# Fitting a nanobody to an integrase's strand and helices

How does one protein grip both an extended strand, with its backbone hydrogen bonds and charged side chains, and a helical surface where polar and greasy groups mingle? That is the problem posed by our target, a segment of an integrase catalytic region domain protein from Enterobacteriaceae. Every structure and binding effect here comes from computation, not measurement.

The target: MIKETVTMSHKELHRLQIIQESINRHITQEQAAARIGISIRQVKRLVQRYRNEGPSGLVSHRRVR

The starting nanobody: QVQLQESGGGLVQPGGSLRLSCAASGFTVGDYDMSWVRQAPGEGREWVSYINGESGTTYYARSVKGRFTIARDNVKNTLYLLMDSLKSDDTAVYYCARIEVNPPLGTLDIHWGQGTQVTVSS

Predicted starting complex, target first:
Amino acid sequence: MIKETVTMSHKELHRLQIIQESINRHITQEQAAARIGISIRQVKRLVQRYRNEGPSGLVSHRRVR
Amino acid sequence: QVQLQESGGGLVQPGGSLRLSCAASGFTVGDYDMSWVRQAPGEGREWVSYINGESGTTYYARSVKGRFTIARDNVKNTLYLLMDSLKSDDTAVYYCARIEVNPPLGTLDIHWGQGTQVTVSS
């Protein structure tokens, strides 16, 4: 069994937490965009990646071997 | 100690069905985000299904949506992938993964099982 650990930047962690709140319907996507400081289009892309891969979809893939 | 043991793979004809199991020990499957990830020879990993630990909400890749179902049984501490209408493109090693976000450490931890081979061929 293999454990893989990826260190998140402060920005990645912040985005992950806000996107999770949007996915859980605690905030709107407009509110998520404002909190992160990105466009609604970018929020929609992050939500789709989260739906596809969970939290791992929001972390840089270049750290994956 | 976290352990994940996949089973239920095998050879199946197109249109067939399989149920993959992932027996977990060292943690409760209902407390964690869990995923099924597949990898065919010479290809990257494809995240085929995901279940959120907090809400139990499920997600599927477009390539498998409507054909695959992720489920968990907290009594048996087991994650399942029910695979219907199998196609040759589904041939891959299927891995169970536990995903943990650790905010104090700033890490994302992924525990992988050993994988189980699914082969769809006539």
């Amino acid at each position: 069994m293999i454990k893989e650990t990826v260190t998140m930047s402060h920005k990645e962690l912040h985005r992950l937490q806000i996107i999770q709140e949007s996915i859980n319907r605690h905030i709107t996507q407009e509110q998520a965009a404002a909190r992160i400081g990105i466009s609604i289009r970018q929020v929609k892309r992050l939500v789709q990646r989260y739906r596809n891969e969970g939290p791992s979809g929001l972390v840089s893939h270049r750290r994956v071997r | 100690q976290v352990q994940l043991q996949e089973s239920g793979g095998g050879l199946v004809q197109p249109g067939g069905s399989l149920r993959l199991s992932c027996a977990a020990s060292g943690f409760t499957v209902g407390d964690y985000d869990m995923s099924w990830v597949r990898q065919a020879p010479g290809e990257g990993r494809e995240w085929v299904s995901y279940i959120n630990g907090e809400s139990g909400t499920t997600y599927y890749a477009r390539s498998v949506k409507g054909r695959f179902t992720i489920a968990r049984d907290n009594v048996k501490n087991t994650l399942y992938l029910l695979m219907d209408s199998l196609k040759s493109d589904d041939t891959a090693v299927y891995y169970c993964a536990r995903i943990e976000v650790n905010p104090p450490l700033g890490t994302l931890d992924i525990h992988w099982g050993q994988g189980t081979q699914v082969t769809v061929s006539s």

Numbering is sequential along each chain. The binder's CDR3 loop runs along the target's N-terminal strand, while CDR2 faces its helices. Each step edits the best binder so far, which we call the template.

## 1. S55T and N102D

We begin at the margins: binder Ser55 grazes target Asn24, and binder Asn102 has no steady partner. Were the binder to take on S55T and N102D, the predicted result would be a loss of binding. No reliable bound structure emerges, and such sparse starting contacts don't explain why.

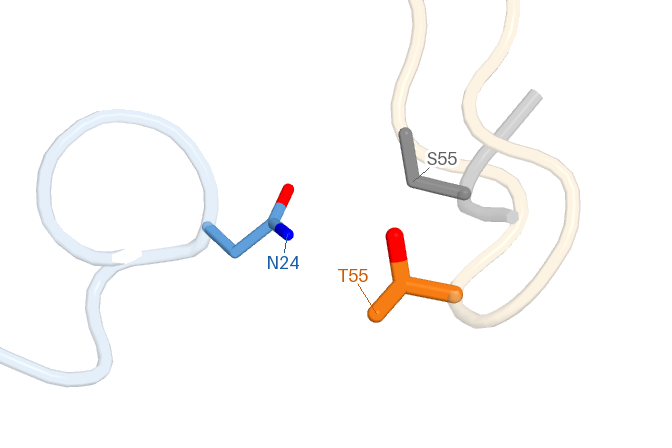
S55T beside target Asn24, with the old side chain gray, the new one orange and the target blue. The close-ups each come from a single predicted structure, whose polar contacts are dashed; the text counts only contacts that most of the models share.

## 2. D33G and L108V

Binder Asp33 only brushes target Pro55, while binder Leu108 pairs backbones with target Val6 and rests against Pro55, Ser56 and Val59. Relative to the template, D33G with L108V is predicted to bind more weakly. Its placement is uncertain; valine may fall short of that patch, or glycine may loosen CDR1.

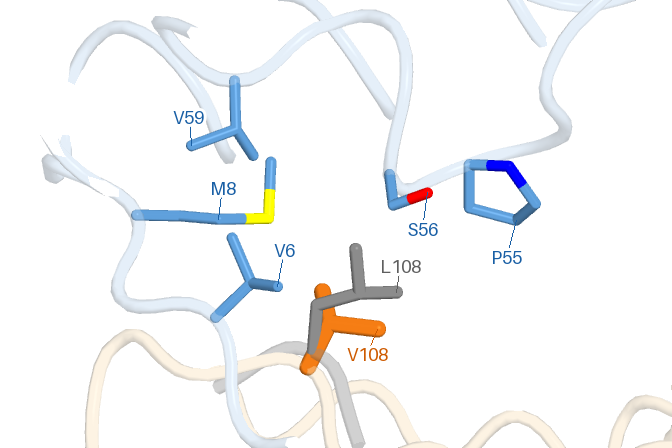
L108V with target Val6, Pro55, Ser56 and Val59.

## 3. Y59Q and D109R

Binder Tyr59 lies against target Arg51, and binder Asp109 makes a salt bridge to target Lys3 and a hydrogen bond to Thr5. The Y59Q, D109R variant is predicted to be less able to bind. We get no dependable complex, but charge reversal beside target Lys3 and the missing ring are both plausible causes.

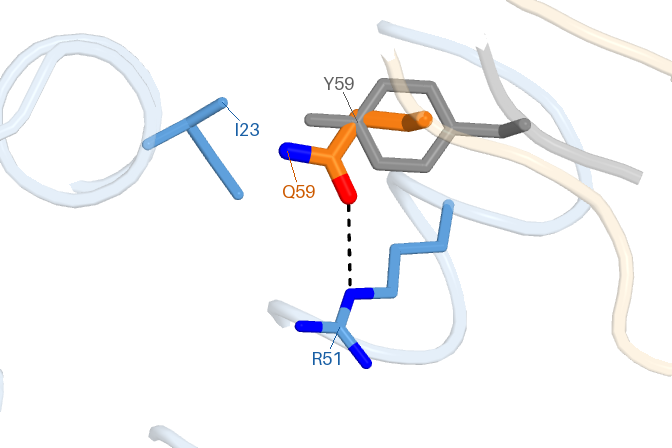
Y59Q with target Ile23 and Arg51.

## 4. V101L and D109R

Now D109R, at that same salt bridge, accompanies V101L, where valine touches target Leu16 and Pro55. Versus the template, this variant is expected to be the weaker binder. Its position is unresolved, so repulsion from arginine and crowding by leucine remain guesses.

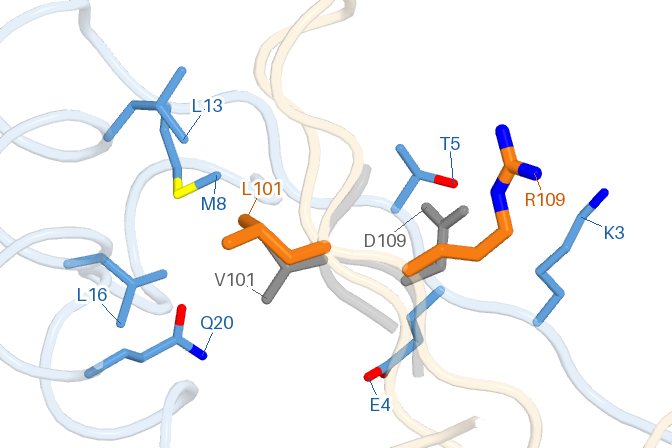
V101L and D109R with target Lys3, Thr5, Leu13 and Leu16.

## 5. I99N and D109H

D109H offers target Lys3 a mostly neutral ring instead of an acid, while I99N replaces an isoleucine skimming target Glu53 and Pro55. Under these edits, computed affinity moves downward. No convincing arrangement appears, though a lost salt bridge could contribute. Our template is still the starting nanobody.

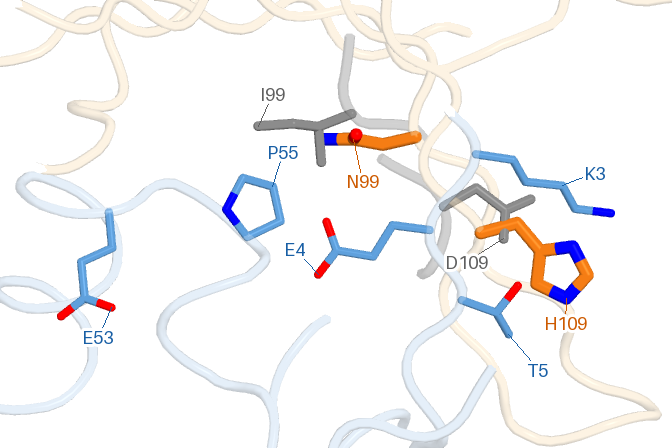
D109H and I99N with target Lys3, Thr5, Glu53 and Pro55.

## 6. Y50W and G106K

The binder's Tyr50 covers target Glu53, Gly54 and Pro55, and its Gly106 shares a backbone hydrogen bond with target Met8. With Y50W and G106K in place, predicted binding rises sharply, and both enter the template.

Binder Trp50 meets the target's own Tyr50, Glu53 and Gly54, and hydrogen-bonds to the backbone of target Arg51. Binder Lys106 keeps the backbone bond and reaches target Leu13. The indole's broad face and NH donor may help, as may lysine's hydrocarbon stem; this step cannot divide the credit.

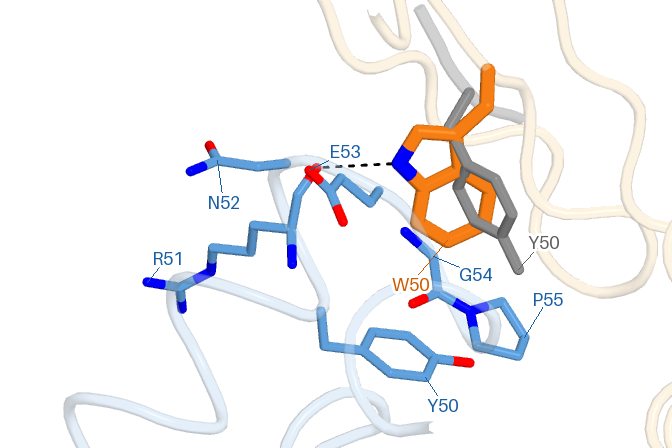
Y50W with target Tyr50, Arg51, Glu53, Gly54 and Pro55.

## 7. W50Y and K106E

W50Y removes the indole bonded to target Arg51, and K106E reverses the charge beside target Leu13. Were the binder to adopt both, we would expect a large loss of binding. Binder Glu106 keeps its predecessor's contacts and adds a hydrogen bond to target His10, but tyrosine misses the bond to target Arg51. That suggests the ring matters, without excluding a charge effect.

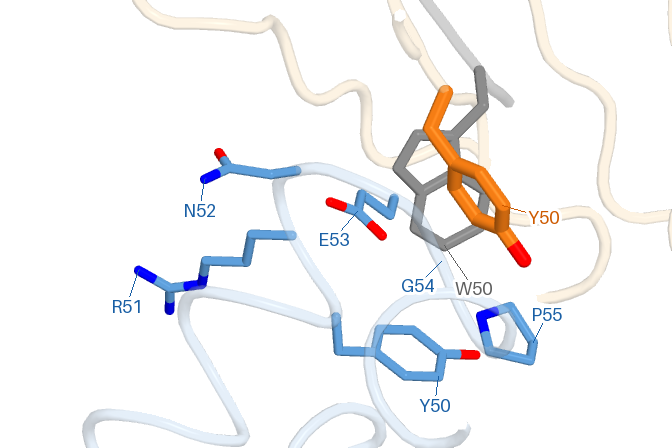
W50Y with target Tyr50, Arg51, Gly54 and Pro55.

## 8. L108T and H111Y

Binder Leu108 nestles against target Pro55 and Val59, and binder His111 against target Met1 and Lys3. Relative to the template, L108T with H111Y is predicted to bind worse. Threonine retains only the backbone bond to target Val6, and tyrosine loses target Met1. A short, polar side chain seems poorly suited to leucine's greasy patch, although either edit could be responsible.

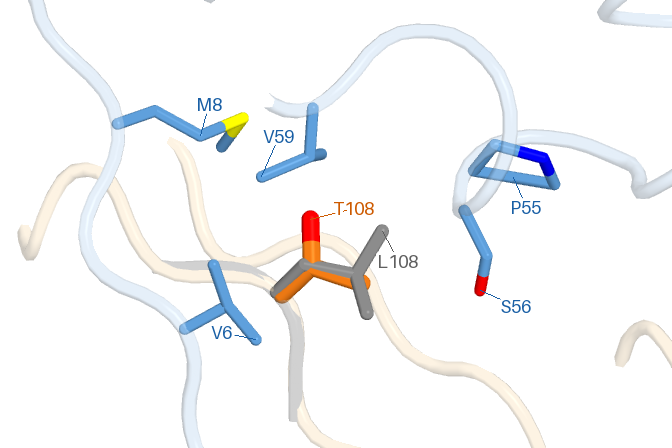
L108T with target Val6, Pro55 and Val59.

## 9. E54D and D109K

Binder Glu54 just reaches target Asn24, while binder Asp109 engages target Lys3 and Thr5. The E54D, D109K variant is modelled as less able to bind. The shorter acid finds no steady partner, and binder Lys109 loses the hydrogen bond to target Thr5 while sitting near positively charged Lys3. Repulsion is a likely contributor, consistent with the arginine variants.

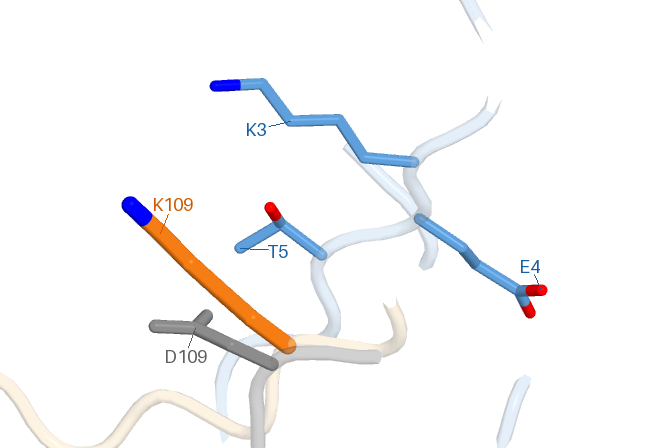
D109K with target Lys3, Glu4 and Thr5.

## 10. I99Q and T107V

Binder Ile99 leans on target Pro55, and binder Thr107 on target Thr5. Versus the template, the I99Q, T107V variant is predicted to be the stronger binder, so we carry both forward.

Binder Gln99 hydrogen-bonds to the backbones of target Glu53 and Ser56, while valine preserves the contact with target Thr5. Glutamine may reach polar groups that isoleucine cannot satisfy and the shorter asparagine might miss. Valine's preference for strands could also help.

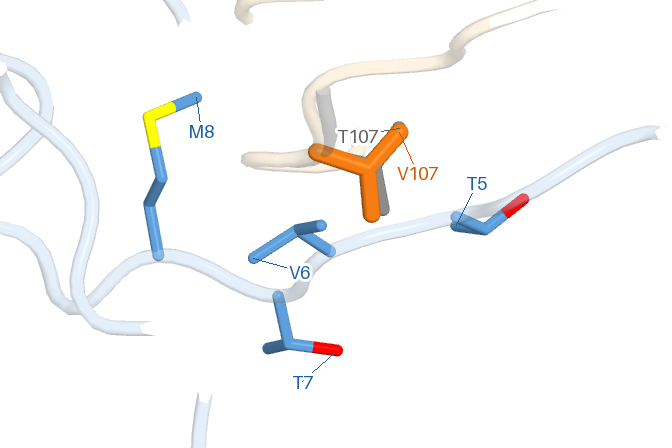
T107V with target Thr5, Val6, Thr7 and Met8.

## 11. P104E and K106F

Binder Pro104 has no lasting contact, and binder Lys106 now lies across target His10 and Leu13. With P104E and K106F in place, computed binding rises, and both join the template. The partners are unchanged, so contacts alone don't explain the gain. Perhaps a flat, nonpolar ring covers that surface better, or glutamate alters the loop indirectly.

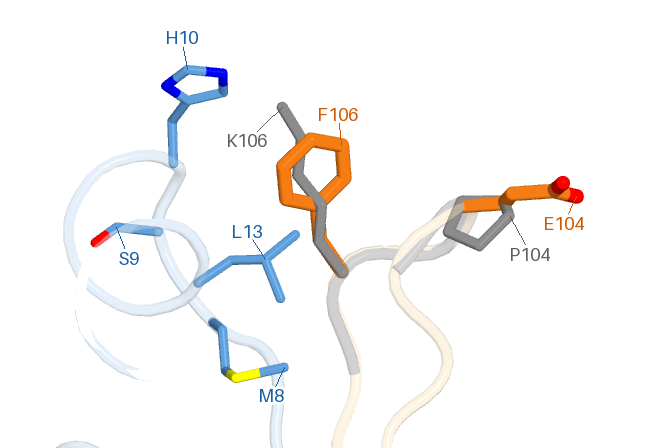
K106F and P104E with target Met8, His10 and Leu13.

## 12. D33I and F106Q

Binder Asp33 grazes target Tyr50 and Pro55, while binder Phe106 covers target His10 and Leu13. Were the binder to take on D33I and F106Q, the predicted loss of binding would be large.

Isoleucine meets target Pro55, and glutamine adds hydrogen bonds to target Met8 and His10 but abandons Leu13. Binder Asn52 and Glu54 also lose their bonds to target Asn24. Apparently the new contacts cannot repay those losses.

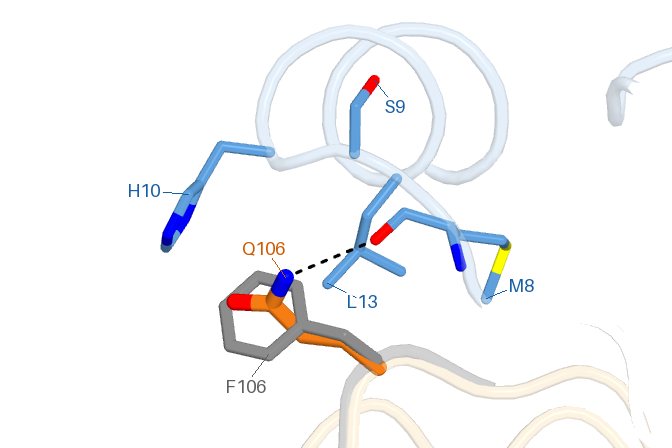
F106Q with target Met8, His10 and Leu13.

## 13. F106Y and L108I

F106Y adds a hydroxyl to the ring over target His10 and Leu13, and L108I rebranches the side chain against target Pro55, Ser56 and Val59. Relative to the template, the pair is expected to bind far worse.

Tyrosine keeps the ring's contacts and hydrogen-bonds to target His10, while isoleucine trades target Val59 for Met8. Binder Trp47 also loses target Ser56. The altered shape may fit poorly, or stripping water from the hydroxyl may cost more than its bond returns.

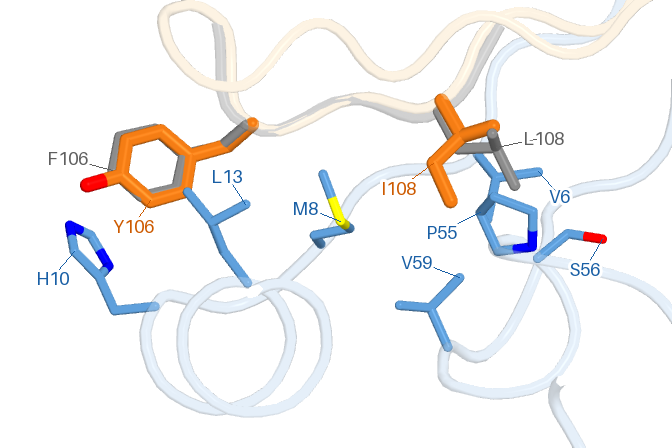
L108I and F106Y with target Met8, His10, Leu13, Pro55 and Val59.

## 14. W50Y and Q99F

Both binder residues hydrogen-bond to target backbone: Trp50 at Arg51, and Gln99 at Glu53 and Ser56. The W50Y, Q99F variant is computed to be much less able to bind. Both replacement rings touch the target, but those backbone bonds vanish, which probably outweighs new bonds elsewhere.

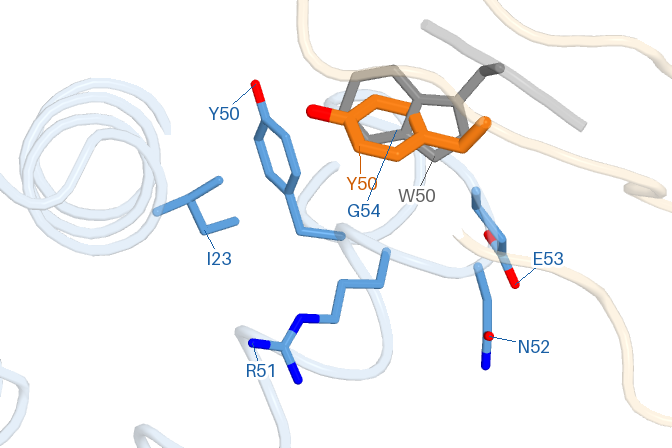
W50Y with target Tyr50, Arg51, Glu53 and Gly54.

## 15. W50Y and Q99I

W50Y and Q99I return those two backbone-binding positions to their starting residues. Versus the template, this is predicted to be much the weaker binder. Tyrosine hydrogen-bonds to target Tyr50 and isoleucine rests on target Pro55, yet neither bonds to the backbone, again the likely shortfall.

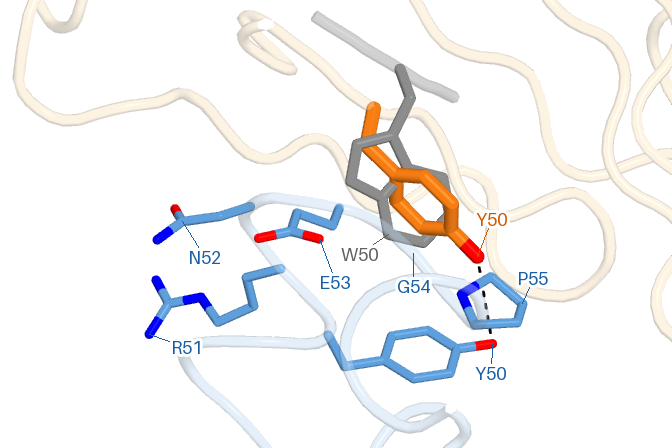
W50Y with target Tyr50, Arg51, Gly54 and Pro55.

## 16. W50Y and N52D

W50Y again replaces the indole bonded to target Arg51, while N52D changes a binder asparagine bonded to target Asn24. Under these edits, modelled affinity moves steeply downward. Both hydrogen bonds disappear. Aspartate lacks asparagine's donor group, which may compound the loss of tryptophan.

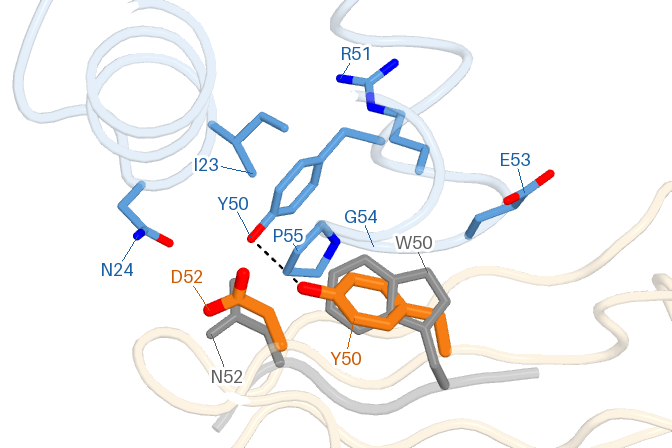
W50Y and N52D with target Asn24, Tyr50, Arg51 and Pro55.

## What this target wants

The best design comes from step 11. It carries Y50W, I99Q, P104E, G106F and T107V, and is predicted to bind far better than the start.

Its sequence: QVQLQESGGGLVQPGGSLRLSCAASGFTVGDYDMSWVRQAPGEGREWVSWINGESGTTYYARSVKGRFTIARDNVKNTLYLLMDSLKSDDTAVYYCARQEVNPELFVLDIHWGQGTQVTVSS

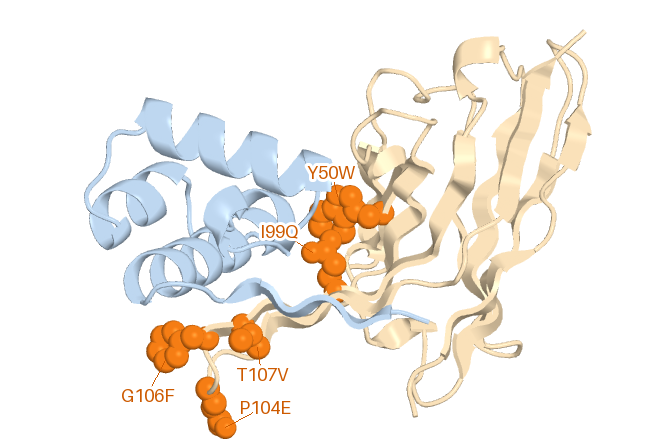
The final complex, with the target pale blue, the binder pale orange and side chains that differ from the start as orange spheres.

The predictions favor a binder whose positions 106, 108, 110 and 112 pair backbones with target Met8, Val6, Glu4 and Ile2. Complementary charges flank that pairing: binder Asp109 meets target Lys3, and the unedited binder Arg45 meets target Glu4.

Against the helices, they favor nonpolar cover from binder Phe106 and Leu108, with binder Trp50 and Gln99 offering side-chain hydrogen bonds to target backbone. They disfavor positive charge at 109, shorter or beta-branched residues at 108, polar replacements for phenylalanine at 106, tyrosine at 50 and hydrophobes at 99. Because every edit came with a partner, each of these preferences remains an inference.